# Reshaping a minibinder against a Sen15 domain protein

The target is a tRNA-splicing endonuclease subunit Sen15 domain-containing protein from Phaffomycetaceae: MSALHQVKQNLLFYSLWTDVKEVPLKEETVLSGIPKNHLLGDDEEEGNQGGVPAPIKPEFVLPIMLGEQLTPSRLSTVFEQLHSPKRLVAGVVNDDGTVVYYIVHNGIAKPKKN

The starting design is an 84-residue minibinder: SNLYYVEPLGDDPITLIIGAILNLKLIREESKIAKKDFSEKERKIALAYTAKNLRKVIKMLPDEIDPELKKKAKKLLKEVEKAQ

The site spans a target strand from Val100 to His105, the loop after it, a helix bearing Pro72, Leu75 and Phe79, and loops carrying Leu39, Leu40, Leu66 and Leu70. The binder pairs its first strand with the target's and lays its first helix alongside. All structures and binding effects here are model predictions, and experiments might disagree. Each candidate is built on the best design so far, the incumbent, and compared with it.

## I14F, I18T and E30T

What do I14F, I18T and E30T do to binding? They weaken it, in the prediction. Phe14 reaches the target's Asn94 and Val100, but the smaller, polar Thr18 loses the target's Leu66, and Thr30 only grazes its Pro72. The losses may outweigh the gain, though no single change can be blamed.

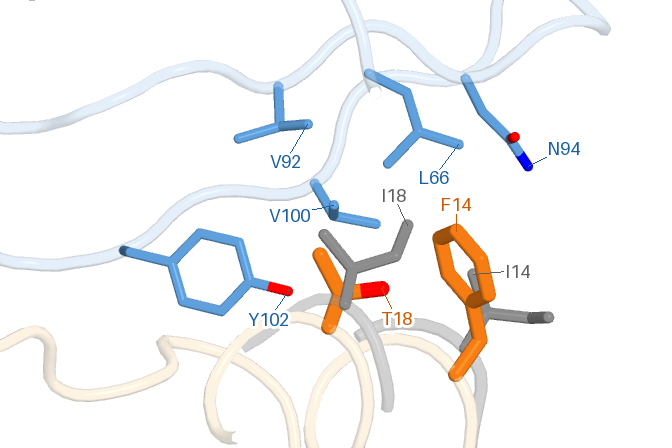
I18T and I14F near the target's Leu66, Asn94, Val100 and Tyr102, with old side chains gray, new ones orange and target residues blue. The close-ups each come from a single predicted structure, whose polar contacts are dashed; the text counts only contacts that most of the models share.

## Y5W, P8I and L26M

Quick sanity check on Y5W, P8I and L26M: gain, loss, or wash? A large predicted loss. Trp5 engages the target's His105 and Ala109, Ile8 stays against its Tyr102, and Met26 trades its Thr71 for Leu70. Binder Leu9 loses a backbone hydrogen bond to the target's Tyr101. Which change does the harm is unclear.

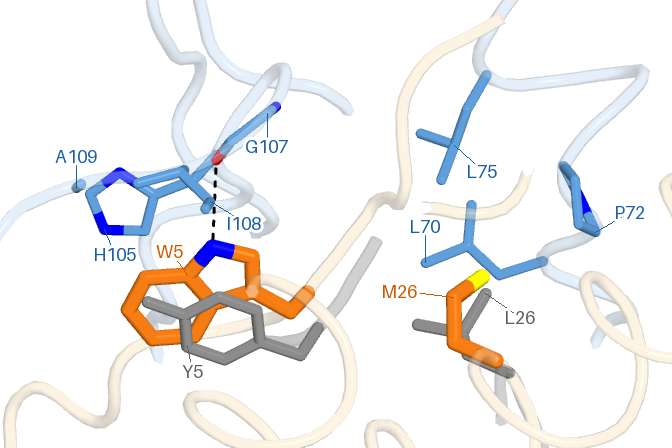
Y5W and L26M with the target's Leu70, Pro72, Leu75, His105 and Ala109.

## P8V

How does P8V look for binding? Unremarkable, with predicted binding unchanged. Valine rests on the target's Tyr102 as proline does. Binder Leu9 again loses its backbone bond, so that alone is unlikely to explain the previous drop.

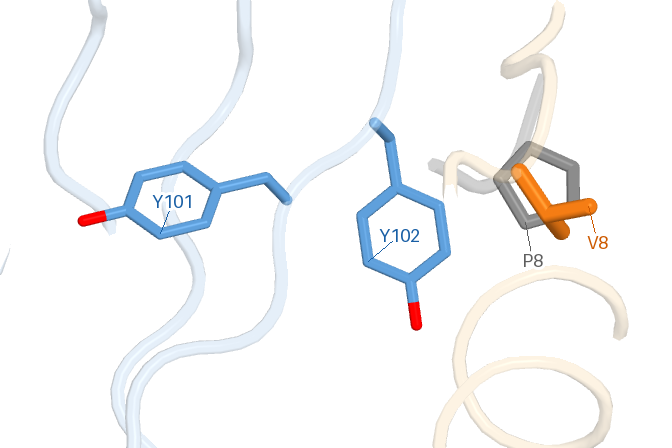
P8V beside the target's Tyr101 and Tyr102.

## A46I

What does A46I do to binding? It strengthens predicted binding. Ala46, in the binder's second helix, has no lasting target contact, whereas isoleucine reaches the target's Ile108, plausibly burying more hydrophobic surface. Binder Tyr5 also gains a backbone hydrogen bond with the target's His105. This candidate becomes the incumbent.

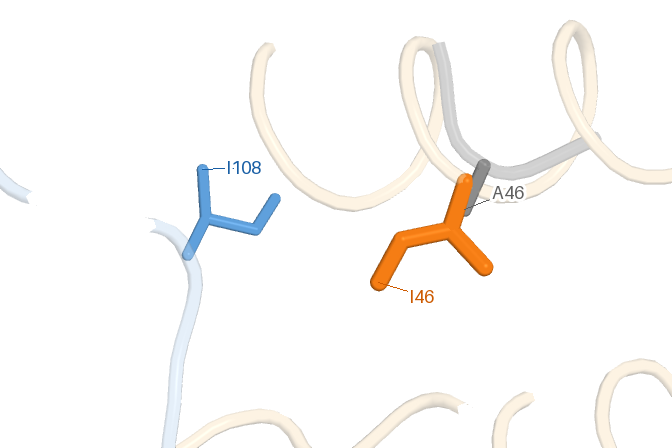
A46I beside the target's Ile108.

## Y4F

Is Y4F a gain, a loss, or a wash? A wash, as modelled. Both rings, in the binder's opening loop, lie against the target's Pro72, Leu75, Ser76, Phe79 and Asn106, so the hydroxyl seems dispensable.

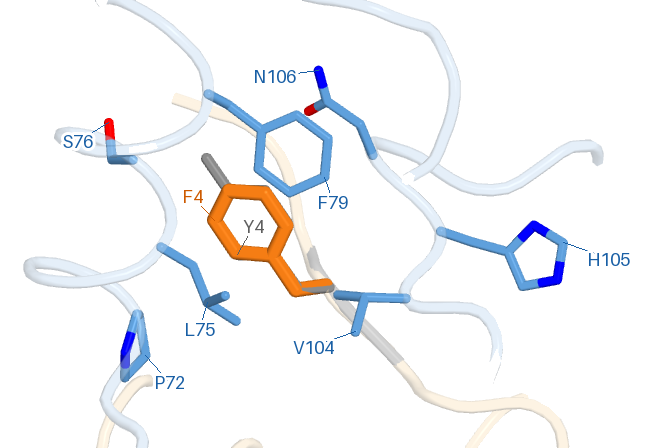
Y4F among the target's Pro72, Leu75, Ser76, Phe79 and Asn106.

## I18M

How does I18M look for binding? Essentially unchanged in the prediction. Methionine keeps the target's Tyr102 and exchanges its Leu66 for Val92, one hydrophobic partner for another.

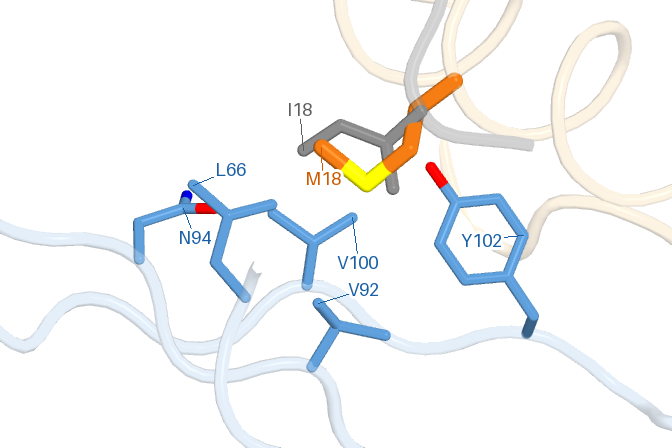
I18M near the target's Leu66, Val92 and Tyr102.

## L26Y

What does L26Y do to binding? It sharply weakens predicted binding. Tyrosine meets the same target residues as leucine, Thr71, Pro72 and Leu75, so its partners do not explain the drop. Binder Tyr4 loses the target's Pro72, hinting that the bulky ring crowds this patch.

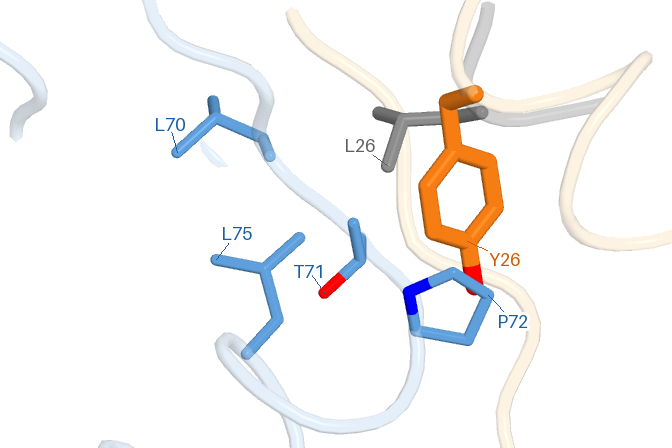
L26Y against the target's Thr71, Pro72 and Leu75.

## L3I, Y5L and E30H

Quick check on L3I, Y5L and E30H: gain, loss, or wash? A predicted wash. Ile3 gains the target's Ile108 and a backbone bond to its Gly107. Leu5 trades the target's Ile108 for Pro111 but keeps the backbone bond to its His105, which needs no particular side chain. His30, like glutamate, only brushes the target's Pro72.

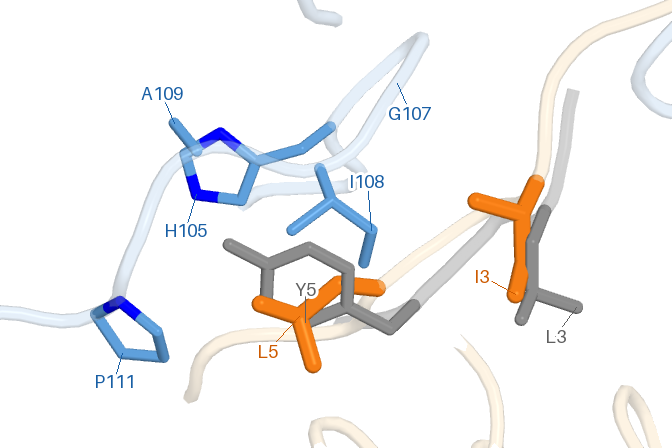
Y5L and L3I near the target's His105, Gly107, Ile108 and Pro111.

## L3I, Y4E and V6I

How do L3I, Y4E and V6I look for binding? Poor; predicted binding deteriorates greatly. Ile3 behaves as before. Glu4 hydrogen-bonds to the target's Ser76 but loses its Pro72 and Asn106, while Ile6 loses its Val104. Binder Asn2 also lets go of the target. A charge replacing a ring on a largely hydrophobic patch is a likely culprit, though Y4E is not tested alone.

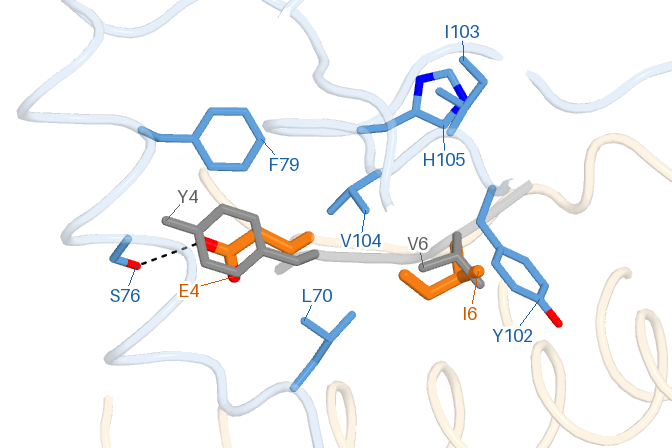
Y4E and V6I near the target's Ser76, Phe79, Tyr102 and Val104.

## L9E

What does L9E do to binding? It weakens computed binding. Leu9, just past the binder's strand, nestles among the target's Leu39, Leu40, Tyr101, Tyr102 and Ile103. Glutamate adds a hydrogen bond to that Leu40's backbone but loses Tyr102. The bond probably cannot repay the cost of burying a charge.

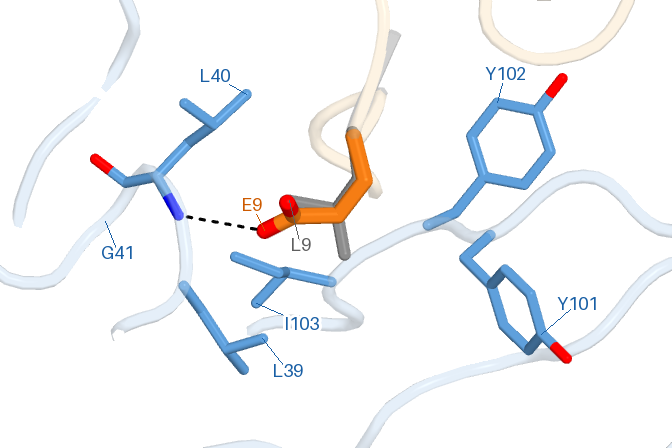
L9E among the target's Leu39, Leu40, Tyr101 and Ile103.

## L26D

Gain, loss, or wash for L26D? A large loss, as predicted by the model. Short, charged aspartate loses the target's Leu75 and only skims its Thr71 and Pro72, presumably leaving leucine's hydrophobic space unfilled.

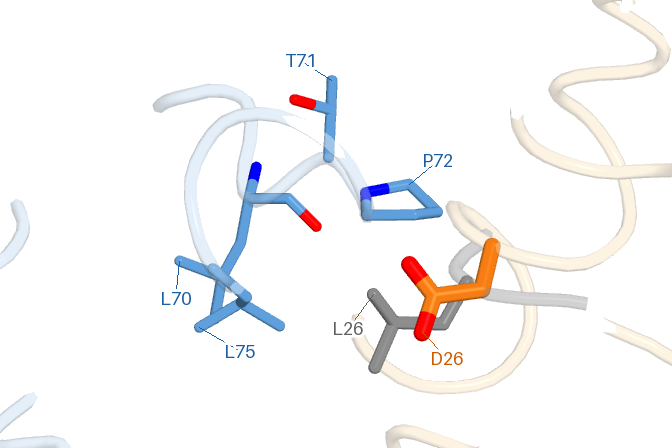
L26D near the target's Leu70, Thr71, Pro72 and Leu75.

## I18L

How does I18L look for binding? Unremarkable; predicted binding holds. Leucine keeps the target's Leu66 and Tyr102 and adds its Val92, while binder Leu22 and Leu26 lose some contact. As with methionine, a similar hydrophobic side chain seems to serve.

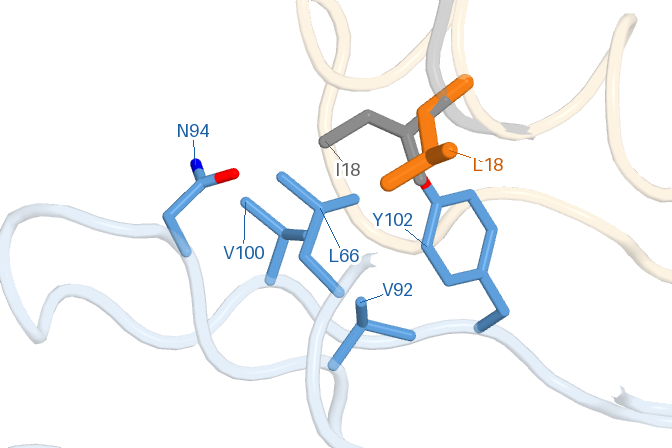
I18L near the target's Leu66, Val92 and Tyr102.

## V6L, T15F and I18L

What do V6L, T15F and I18L do to binding? They lower predicted affinity. Leu6 and Leu18 keep their partners, Phe15 shifts its side-chain contact from the target's Tyr102 to Val100, and binder Leu22 loses the target's Leu70 and Tyr102. Since I18L alone is neutral, suspicion falls on added bulk at 6 or 15.

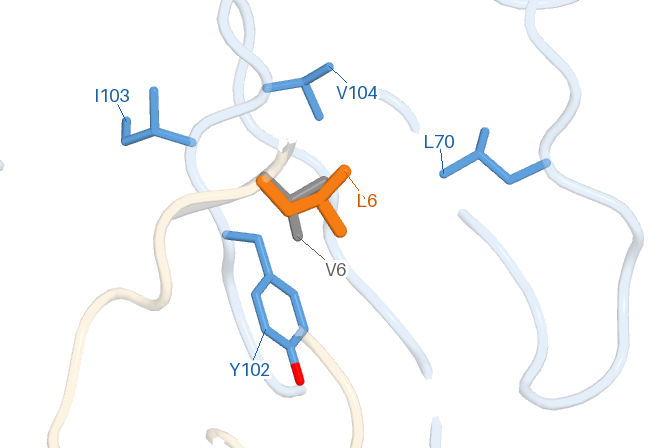
V6L near the target's Leu70, Tyr102 and Val104.

## I21S, K25N and F38E

Quick check on I21S, K25N and F38E: gain, loss, or wash? A predicted gain. Asn25, in the binder's first helix, hydrogen-bonds to the backbone of the target's Leu70, where lysine makes no lasting contact. Positions 21 and 38 turn polar and stay clear of the target. The new bond is a plausible cause, but the changes are not tested separately. All three pass into the new incumbent.

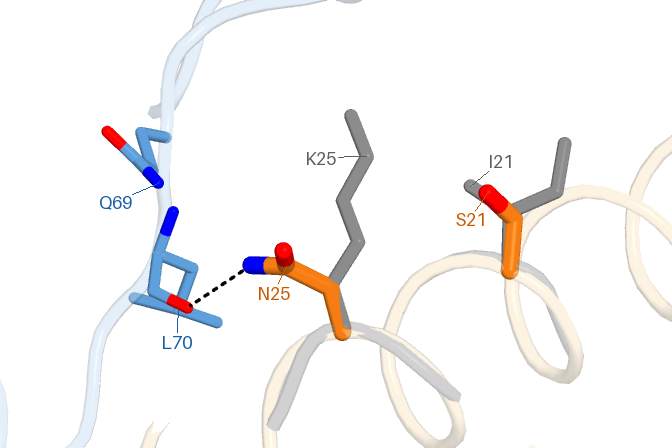
K25N and I21S near the target's Gln69 and Leu70.

## Y5P, E7I and L9M

How do Y5P, E7I and L9M look for binding? About level, in the prediction. Pro5 keeps tyrosine's contacts. Ile7 loses the hydrogen bond to the target's His105, and both Ile7 and Met9 lose its Leu40. All three retain their backbone bonds to the target strand, which may be why the set is tolerated.

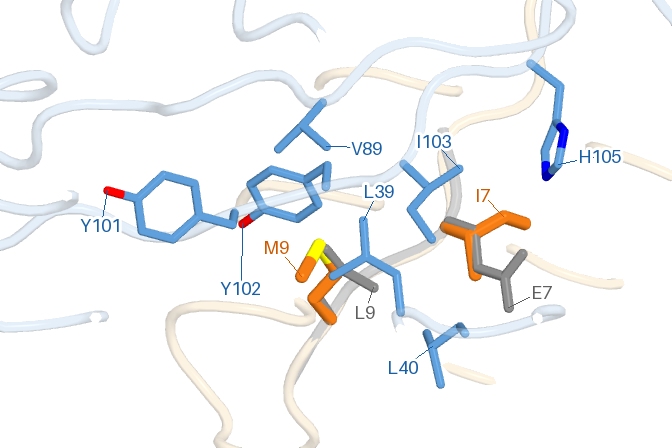
L9M and E7I near the target's Leu39, Leu40, Tyr101, Ile103 and His105.

## I14R

What does I14R do to binding? Nothing notable; predicted binding holds steady. Where isoleucine hardly reaches the target, arginine meets its Asn94, forms a salt bridge with Asp96 and hydrogen-bonds to Thr98. Such polar contacts may merely replace those with water.

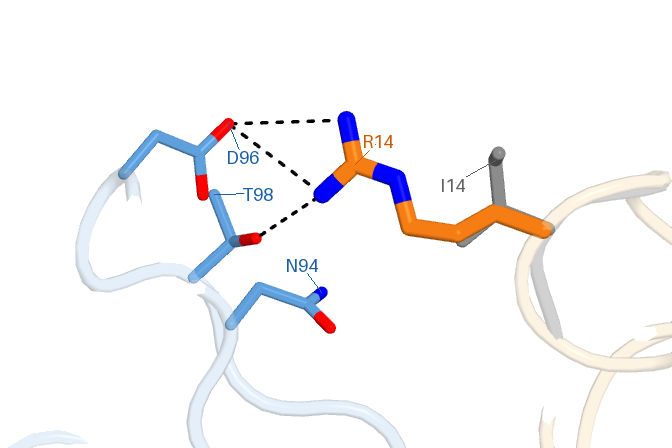
I14R with the target's Asn94, Asp96 and Thr98.

## L26Q

Is L26Q a gain, a loss, or a wash? A modelled loss. Glutamine keeps only the target's Pro72, and binder Asn25 loses its hydrogen bond. Together with tyrosine and aspartate, this suggests that the spot needs both leucine's shape and its nonpolar character.

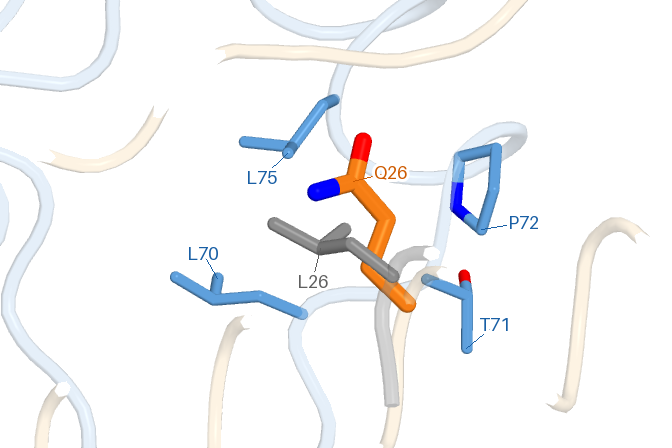
L26Q near the target's Leu70, Thr71, Pro72 and Leu75.

## L3F

How does L3F look for binding? Unremarkable, with computed binding unchanged. Phenylalanine keeps the backbone bond to the target's Gly107 and adds contact with its Ile108. Binder Ile46 already touches that residue, perhaps leaving little to gain.

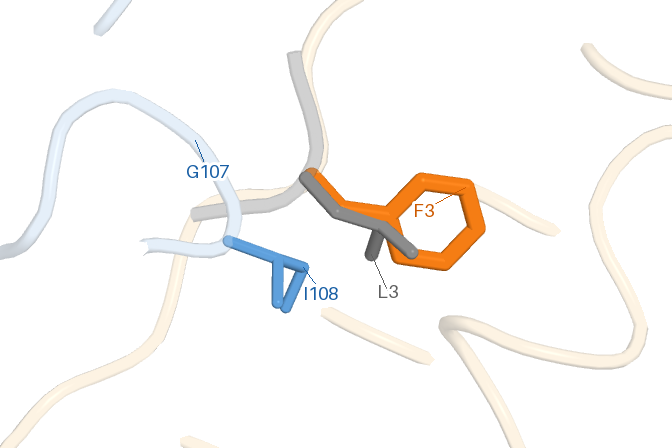
L3F beside the target's Gly107 and Ile108.

## What this target wants from a binder

The best design carries A46I, I21S, K25N and F38E, and is predicted to bind far better than the start: SNLYYVEPLGDDPITLIIGASLNLNLIREESKIAKKDESEKERKIILAYTAKNLRKVIKMLPDEIDPELKKKAKKLLKEVEKAQ

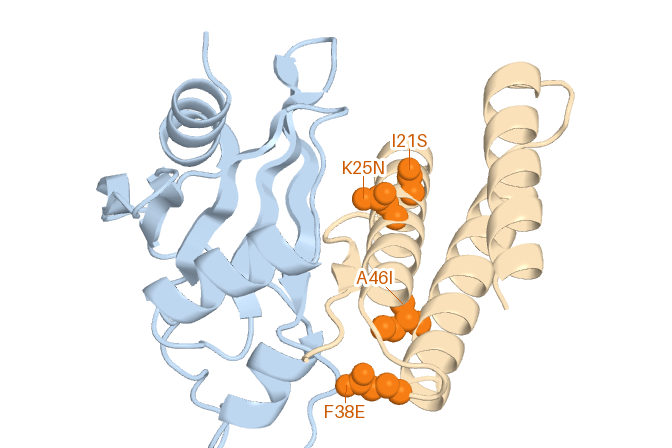
The final complex, with the target pale blue, the binder pale orange and side chains that differ from the start as orange spheres.

The predictions favor a binder whose residues 5, 7 and 9 pair through their backbones with the target's His105, Ile103 and Tyr101, flanked by well-fitted hydrophobic side chains. On the binder, that means leucine at 26 against the target's Pro72 and Leu75, an aromatic ring at 4 beside its Phe79, and leucine or perhaps methionine at 9. Isoleucine, leucine or methionine suits 18, which joins Leu22 on the target's Tyr102. Isoleucine at 46 reaches the target's Ile108, and asparagine at 25, tested only alongside Ser21 and Glu38, bonds to its Leu70 backbone.

Binder positions 3, 8 and 14 accept the single changes tried, but their extra contacts bring no predicted benefit. The predictions argue against a bulky or polar side chain at 26 and a negative charge at 9 and, less certainly, against a negative charge at 4 or added bulk at 6 and 15.